User: The target is a bacterial pentapeptide repeat protein: MINLRRTALSIILLSSVTSAGFAAAAYNPDQLAEFNRMNVCFGCDLSGATLSGNHSNAVLNSTNLTGSRGMGTFSASNFSGSNLSSANWSESNLSYSQLSYIPLIKTNFTSADLSYTNFEGSNTNDAIFDGANLYGSNISQQQLDNAASYCWATLPNGVKKNC
The starting design is a 90-residue minibinder: GLEQNRRDKKTAQEHYEITEGSLKKYQQNLEDLKQADKEDGDLESKPGKKRKREKALYRLAIANIQAALEEIERHIKKFEKREKELEKQQ

Folding the sequences together gives this model.
């Protein structure tokens, strides 16, 4: 029993090492399970994790979400102090969420609902907002200019960006 | 215009109600953990220490969601003020 667990753990660790090209965002699986149960993960490592389902009003403060995949609803969720760099949150519902003062570098928000979301102070370098709904958000023009693309996004004032 | 502002207010009000529901759920989860502590009697066990950490997480979550409710309420008040302004233009 103990030897089988040590052997299985060693195989998992070797797989992580041999995937050096994707020195993977190796989320903490206990913290992911806890998040799925509690809708709360404060200061967690969820890097590379897939978060799916109904997570309205999730608390993800100070959480490493680099390279994560967000699917479903995260409306009115708090990401303050988190990191969403290189994450794919395309088609997710993030309306009314707190995304202020965090890295959003290369984050994919294609077709996401970001209406009324707070972007104050966030780094949007190379993010993708194509087809996103930014209506009523406070994303600045400078943040949009820093993005890789925002073709067909609904801008904060409700006008659609034409490309 | 006036119609879009009223839709925006209604959407914010619905979001407020959903967020209020989430607050009640987090508060209930915190109370359930407190009750489990009373029934367990061994707060230094592995389950007791886990509940201590989970209670702390829910307390932080409750504070965060209360702040979110205040922000949504500010949006609702802004739409109410804008609605009165637009109604005067009729």
């Amino acid at each position: 029993m103990i030897n089988l667990r040590r052997t299985a753990l060693s195989i998992i660790l070797l797989s992580s090492v041999t995937s050096a090209g994707f020195a993977a965002a190796a989320y903490n699986p206990d913290q992911l399970a806890e998040f799925n149960r509690m809708n709360v993960c404060f200061g967690c490592d969820l890097s590379g994790a897939t978060l799916s389902g109904n997570h309205s009003n999730a608390v993800l403060n100070s959480t490493n979400l680099t390279g994560s995949r967000g699917m479903g609803t995260f409306s009115a969720s708090n990401f303050s102090g988190s990191n969403l760099s290189s994450a794919n949150w395309s088609e997710s519902n993030l309306s009314y969420s707190q995304l202020s003062y965090i890295p959003l570098i290369k984050t994919n928000f294609t077709s996401a609902d970001l209406s009324y979301t707070n972007f104050e102070g966030s780094n949007t370098n190379d993010a993708i907002f194509d087809g996103a709904n930014l209506y009523g958000s406070n994303i600045s023009q400078q943040q949009l200019d820093n993005a890789a693309s925002y073709c067909w996004a609904t801008l904060p004032n409700g006008v659609k960006k034409n490309c | 215009g006036l119609e879009q502002n009223r839709r925006d207010k209604k959407t914010a009000q619905e979001h407020y109600e959903i967020t209020e529901g989430s607050l009640k759920k987090y508060q209930q989860n915190l109370e359930d953990l407190k009750q489990a502590d009373k029934e367990d009697g061994d707060l230094e066990s592995k389950p007791g220490k886990k509940r201590k950490r989970e209670k702390a997480l829910y307390r932080l979550a409750i504070a965060n969601i209360q702040a979110a409710l205040e922000e949504i309420e500010r949006h609702i008040k802004k739409f109410e003020k804008r609605e009165k302004e637009l109604e005067k233009q009729q």
How does it sit?

Expert: Its two helices lie across the target's loops. Helix 1 meets target N39, N57, Y96 and Y135, while helix 2 meets the loop residues V40 and F42 and the target helix bearing E34, R37 and M38. All structures and binding effects here are a model's presumably reasonable guesses, not measurements.

User: Binder I18 grazes target N57, and binder K50 lies near the like-charged target R37. Does I18Y/K50E improve predicted binding?

Expert: No, it is predicted to bind worse. Y18 packs on target S56, but binder T19 loses its packing on target N57, and E50 now faces the negative target E34. Either substitution could be responsible.

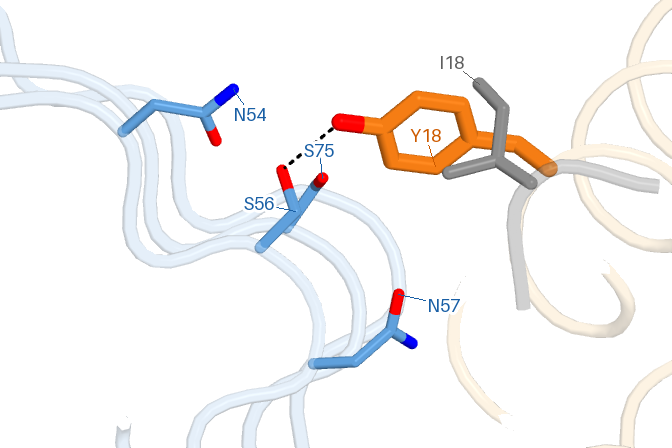
I18Y near target S56 and N57, with the old side chain gray, the new one orange and target residues blue. Throughout, dashed lines are the polar contacts of just the one model drawn; only those that persist from model to model count as bonds in the text.

User: Binder R53 forms a salt bridge with target E34, and binder A61 brushes target V40 and V59. Is R53G/A61Y predicted to be stronger or weaker than the incumbent?

Expert: Far weaker, with no reliable pose. Glycine gives up the bridge and tyrosine may crowd the target, but their effects cannot be separated.

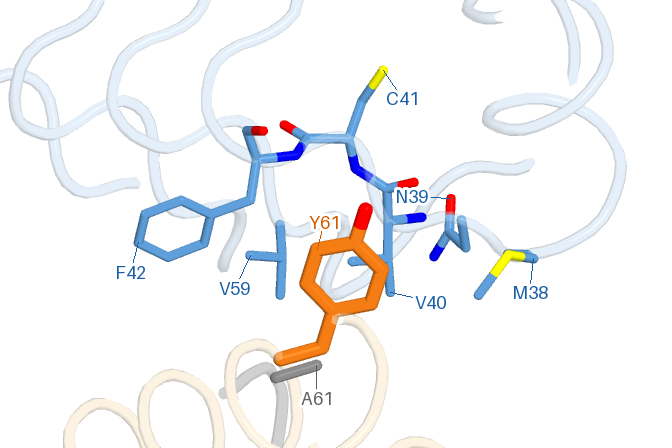
A61Y laid onto the earlier pose, near target V40, F42 and V59.

User: Is K50I, replacing the lysine near target R37, expected to increase affinity?

Expert: No, little change is expected. I50 makes no lasting contact, so the repulsion it removes probably matters little.

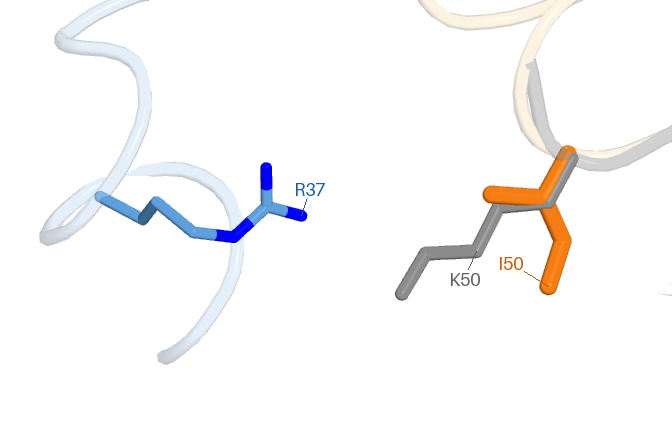
K50I beside target R37.

User: Binder Q4, on helix 1, skims target Y135. Does Q4F help predicted binding?

Expert: No, modelled binding falls. F4 finds no stable partner, and binder H75 gains packing on target Y96. These contacts leave the decline unexplained.

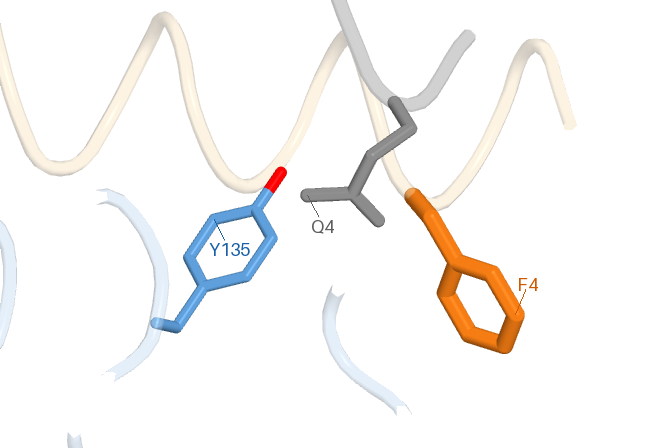
Q4F beside target Y135.

User: Binder Y26 packs on target N39 and hydrogen-bonds to it and to the target's N57 backbone. Is Y26E stronger or weaker in the model?

Expert: Much weaker. E26 holds no contact, and binder T19 also lets go of target N57. Glutamate probably lacks the ring and reach needed to bridge these loops.

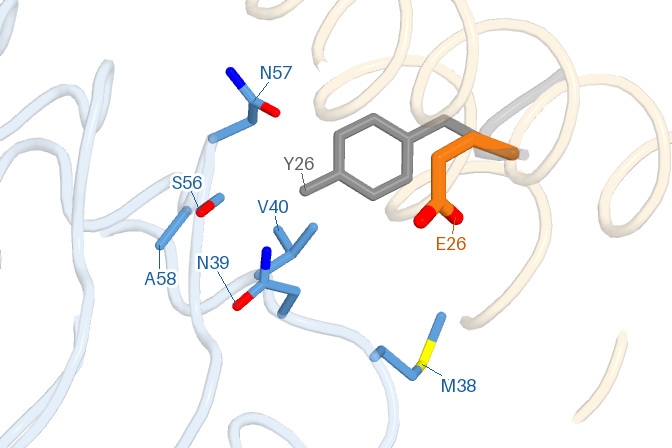
Y26E near target N39 and N57.

User: Is Y26D/Y58F expected to raise affinity? It changes that same tyrosine and binder Y58, which rests on target M38 and V40.

Expert: No, a large decrease is expected. D26 loses the tyrosine's contacts, and F58 keeps only target M38. Given Y26E, position 26 could well account for the drop.

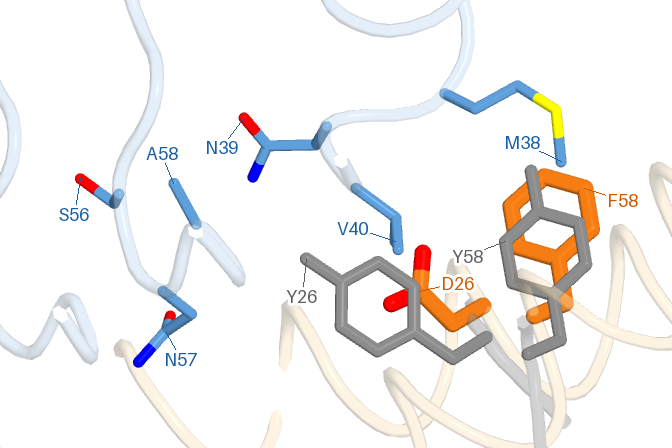
Y26D/Y58F near target M38, N39, V40 and N57.

User: Binder T19 hydrogen-bonds to target N57 and packs against it. Does T19L make predicted binding better?

Expert: No, far worse. Leucine still packs there but cannot make the bond, and binder Y26 loses its packing on target N39. A small hydroxyl-bearing side chain seems to suit this amide.

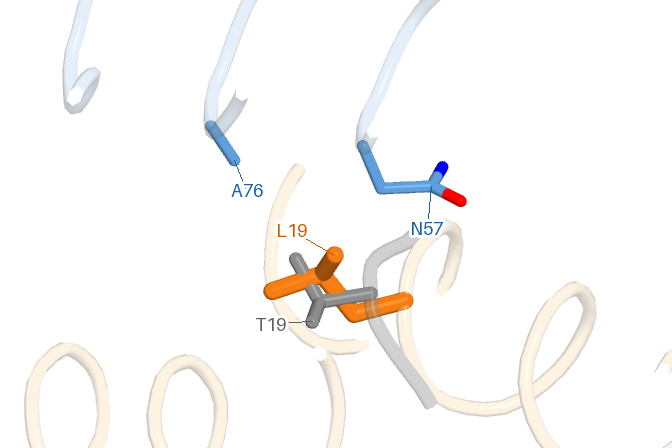
T19L near target N57 and A76.

User: Binder E54 pairs with target R37 and packs on target M38, close to the like-charged target E34. With A61 also replaced, is E54V/A61Y predicted to be stronger or weaker?

Expert: Far weaker, without a dependable pose. The lost salt bridge, the bulk at 61, or both could explain it.

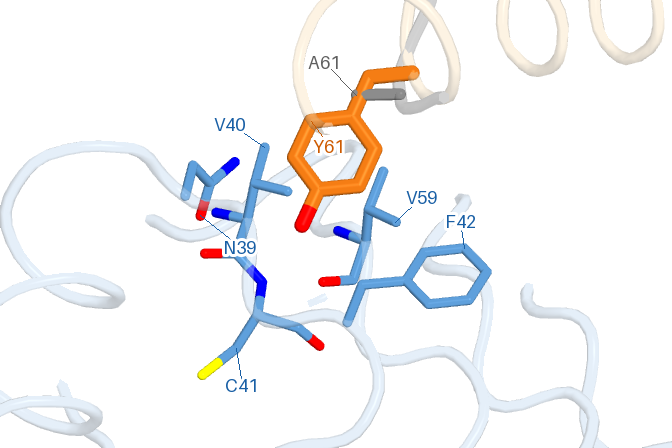
A61Y overlaid on the earlier pose, beside target V40, F42 and V59.

User: Binder A61 sits by the target's valines, while binder E71 has no settled contact. Is A61D/E71G expected to increase affinity?

Expert: No, a steep decrease is expected, and the pose is uncertain. A charge beside valines may be costly, and glycine may loosen helix 2.

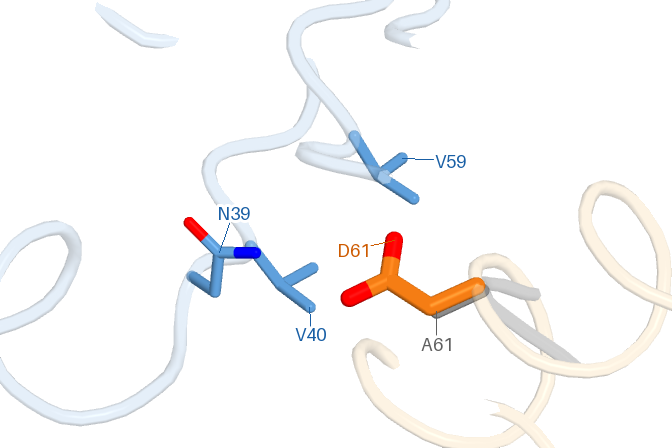
A61D laid onto the earlier pose, near target V40 and V59.

User: Binder I72 lightly touches target Y96. Does E54V/I72K, which also replaces target R37's partner, improve modelled binding?

Expert: No, it binds far worse in the model, which cannot place it reliably. Losing the salt bridge is again a suspect, though K72 may contribute.

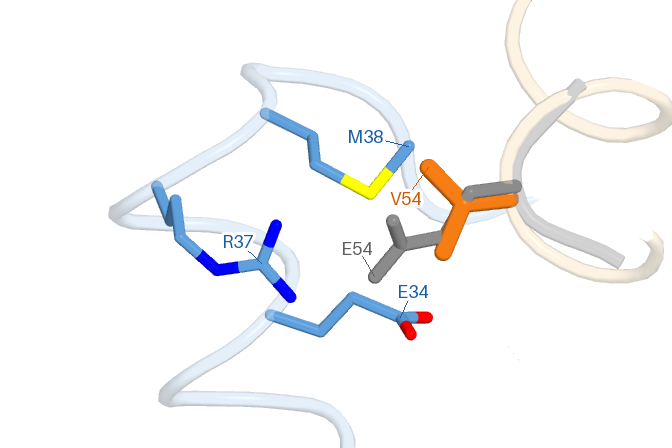
E54V overlaid on the earlier pose, near target E34, R37 and M38.

User: I18T/E54Y changes the binder residues beside target N57 and R37. Is it a stronger or weaker binder, as predicted?

Expert: Much weaker, with no trustworthy pose. Neither valine nor tyrosine supplies a negative charge for target R37, which suggests E54 matters, although it never changes alone.

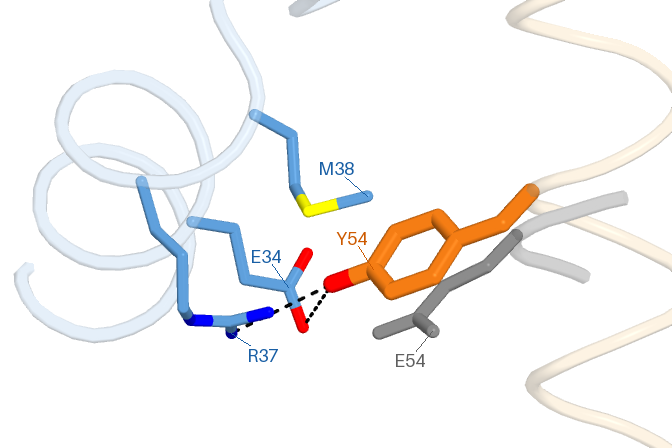
E54Y near target E34, R37 and M38.

User: Binder N64, on helix 2, hydrogen-bonds to target N78. Is N64L expected to increase affinity?

Expert: Yes, an increase is expected, and this variant becomes the incumbent. L64 trades the bond for packing on target V59. Covering that nonpolar surface probably outweighs a bond that water could replace.

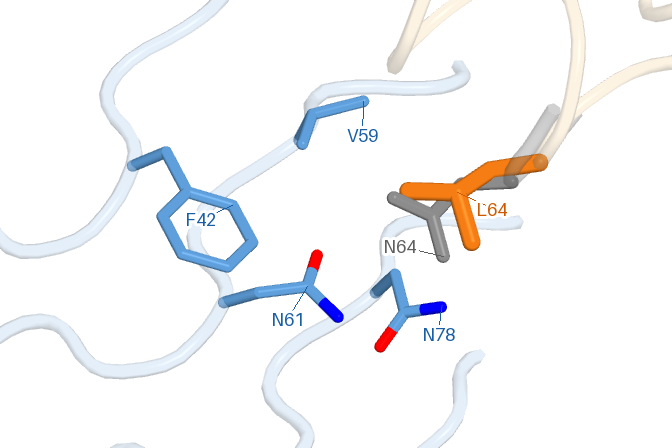
N64L near target F42, V59 and N78.

User: Binder N29 and A68 have no regular contact with the target. Does adding N29G/A68M improve predicted binding?

Expert: Yes, predicted binding goes up, and both join N64L in the incumbent. M68 reaches target A76, while G29 stays out of contact. Binder H75 gains packing on target Y96, and binder Y58 loses it on target V40. Methionine's nonpolar reach is the likelier cause, but no variant isolates it.

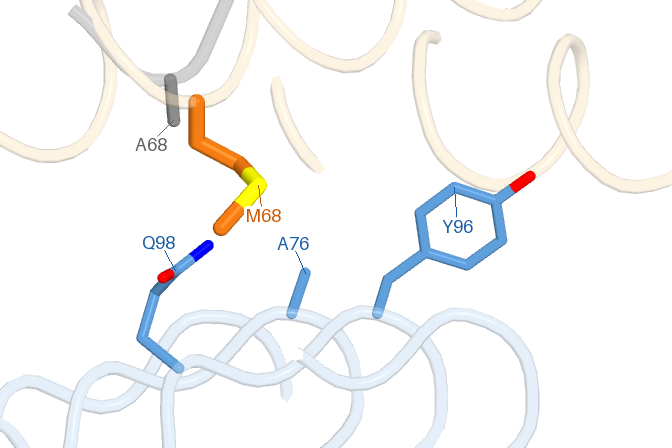
A68M near target A76, Y96 and Q98.

User: Binder K50 still neighbours target R37, and binder I65 packs on target N57. Is K50R/I65P predicted to be stronger or weaker than the incumbent?

Expert: Far weaker. R50 keeps the repulsion and P65 loses the packing, although binder A61 and L64 gain contact with target V40 and N78, respectively. Proline probably distorts helix 2, but arginine's share is unknown.

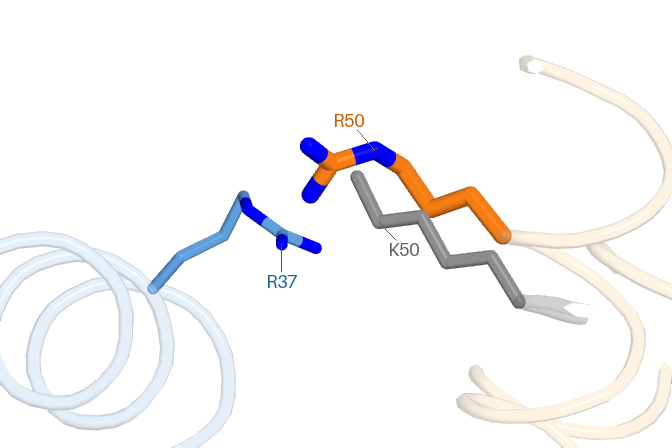
K50R beside target R37.

User: Binder K10, on helix 1, has no persistent target contact. Is K10E expected to increase affinity?

Expert: No, the prediction is about the same. E10 also stays clear of the target, which probably makes its charge unimportant.

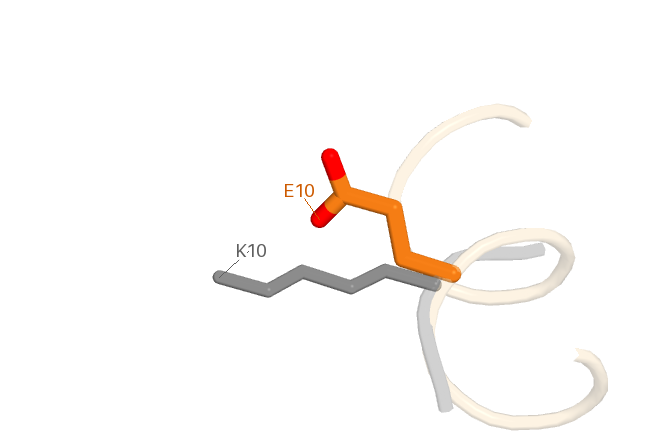
K10E, with no target residue close enough to draw.

User: Binder L60 packs on target F42. Does L60Q improve computed binding?

Expert: No, it is predicted to bind worse. Q60 still meets target F42, and binder A61 gains packing on target V40, but a polar amide probably suits the aromatic ring less than leucine does.

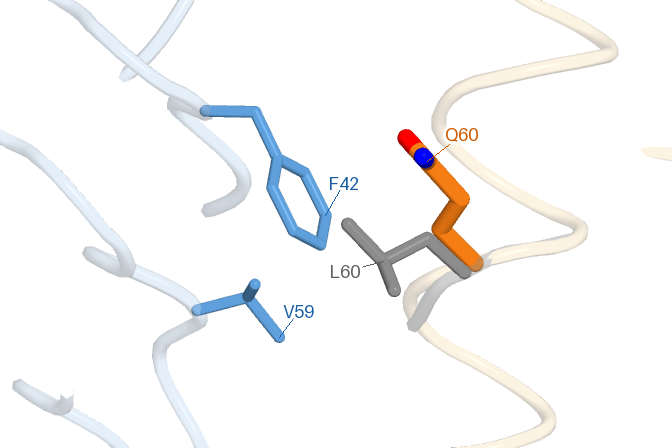
L60Q near target F42 and V59.

User: Which design comes out best overall?

Expert: The one carrying N29G/N64L/A68M, which has a confidently modelled interface and is predicted to bind far better than the start: GLEQNRRDKKTAQEHYEITEGSLKKYQQGLEDLKQADKEDGDLESKPGKKRKREKALYRLAIALIQAMLEEIERHIKKFEKREKELEKQQ

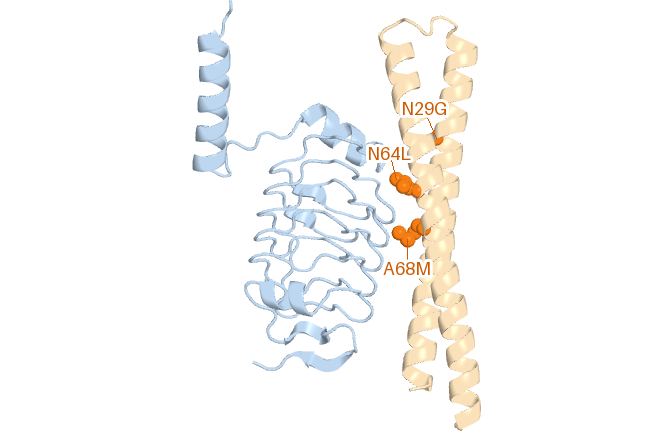
The final complex, with the target pale blue, the binder pale orange and side chains that differ from the start as orange spheres.

User: What does this target want from a binder?

Expert: On binder helix 1, the predictions favor side chains that both pack and hydrogen-bond: tyrosine at 26 for target N39 and N57, and threonine at 19 for target N57. Binder S22 also bonds to that asparagine, though it is untested.

On helix 2, they favor nonpolar packing: leucine at 60 against target F42, leucine at 64 against target V59, and probably methionine at 68 against target A76. Evidence from paired substitutions also supports keeping a small residue at 61, isoleucine at 65, and the salt bridges from binder R53 and E54 to target E34 and R37.

The predictions argue against acids at 26, leucine at 19 and glutamine at 60, and less directly against bulk or charge at 61 and proline within helix 2. Changing the charge at 10 or 50 brings no predicted gain.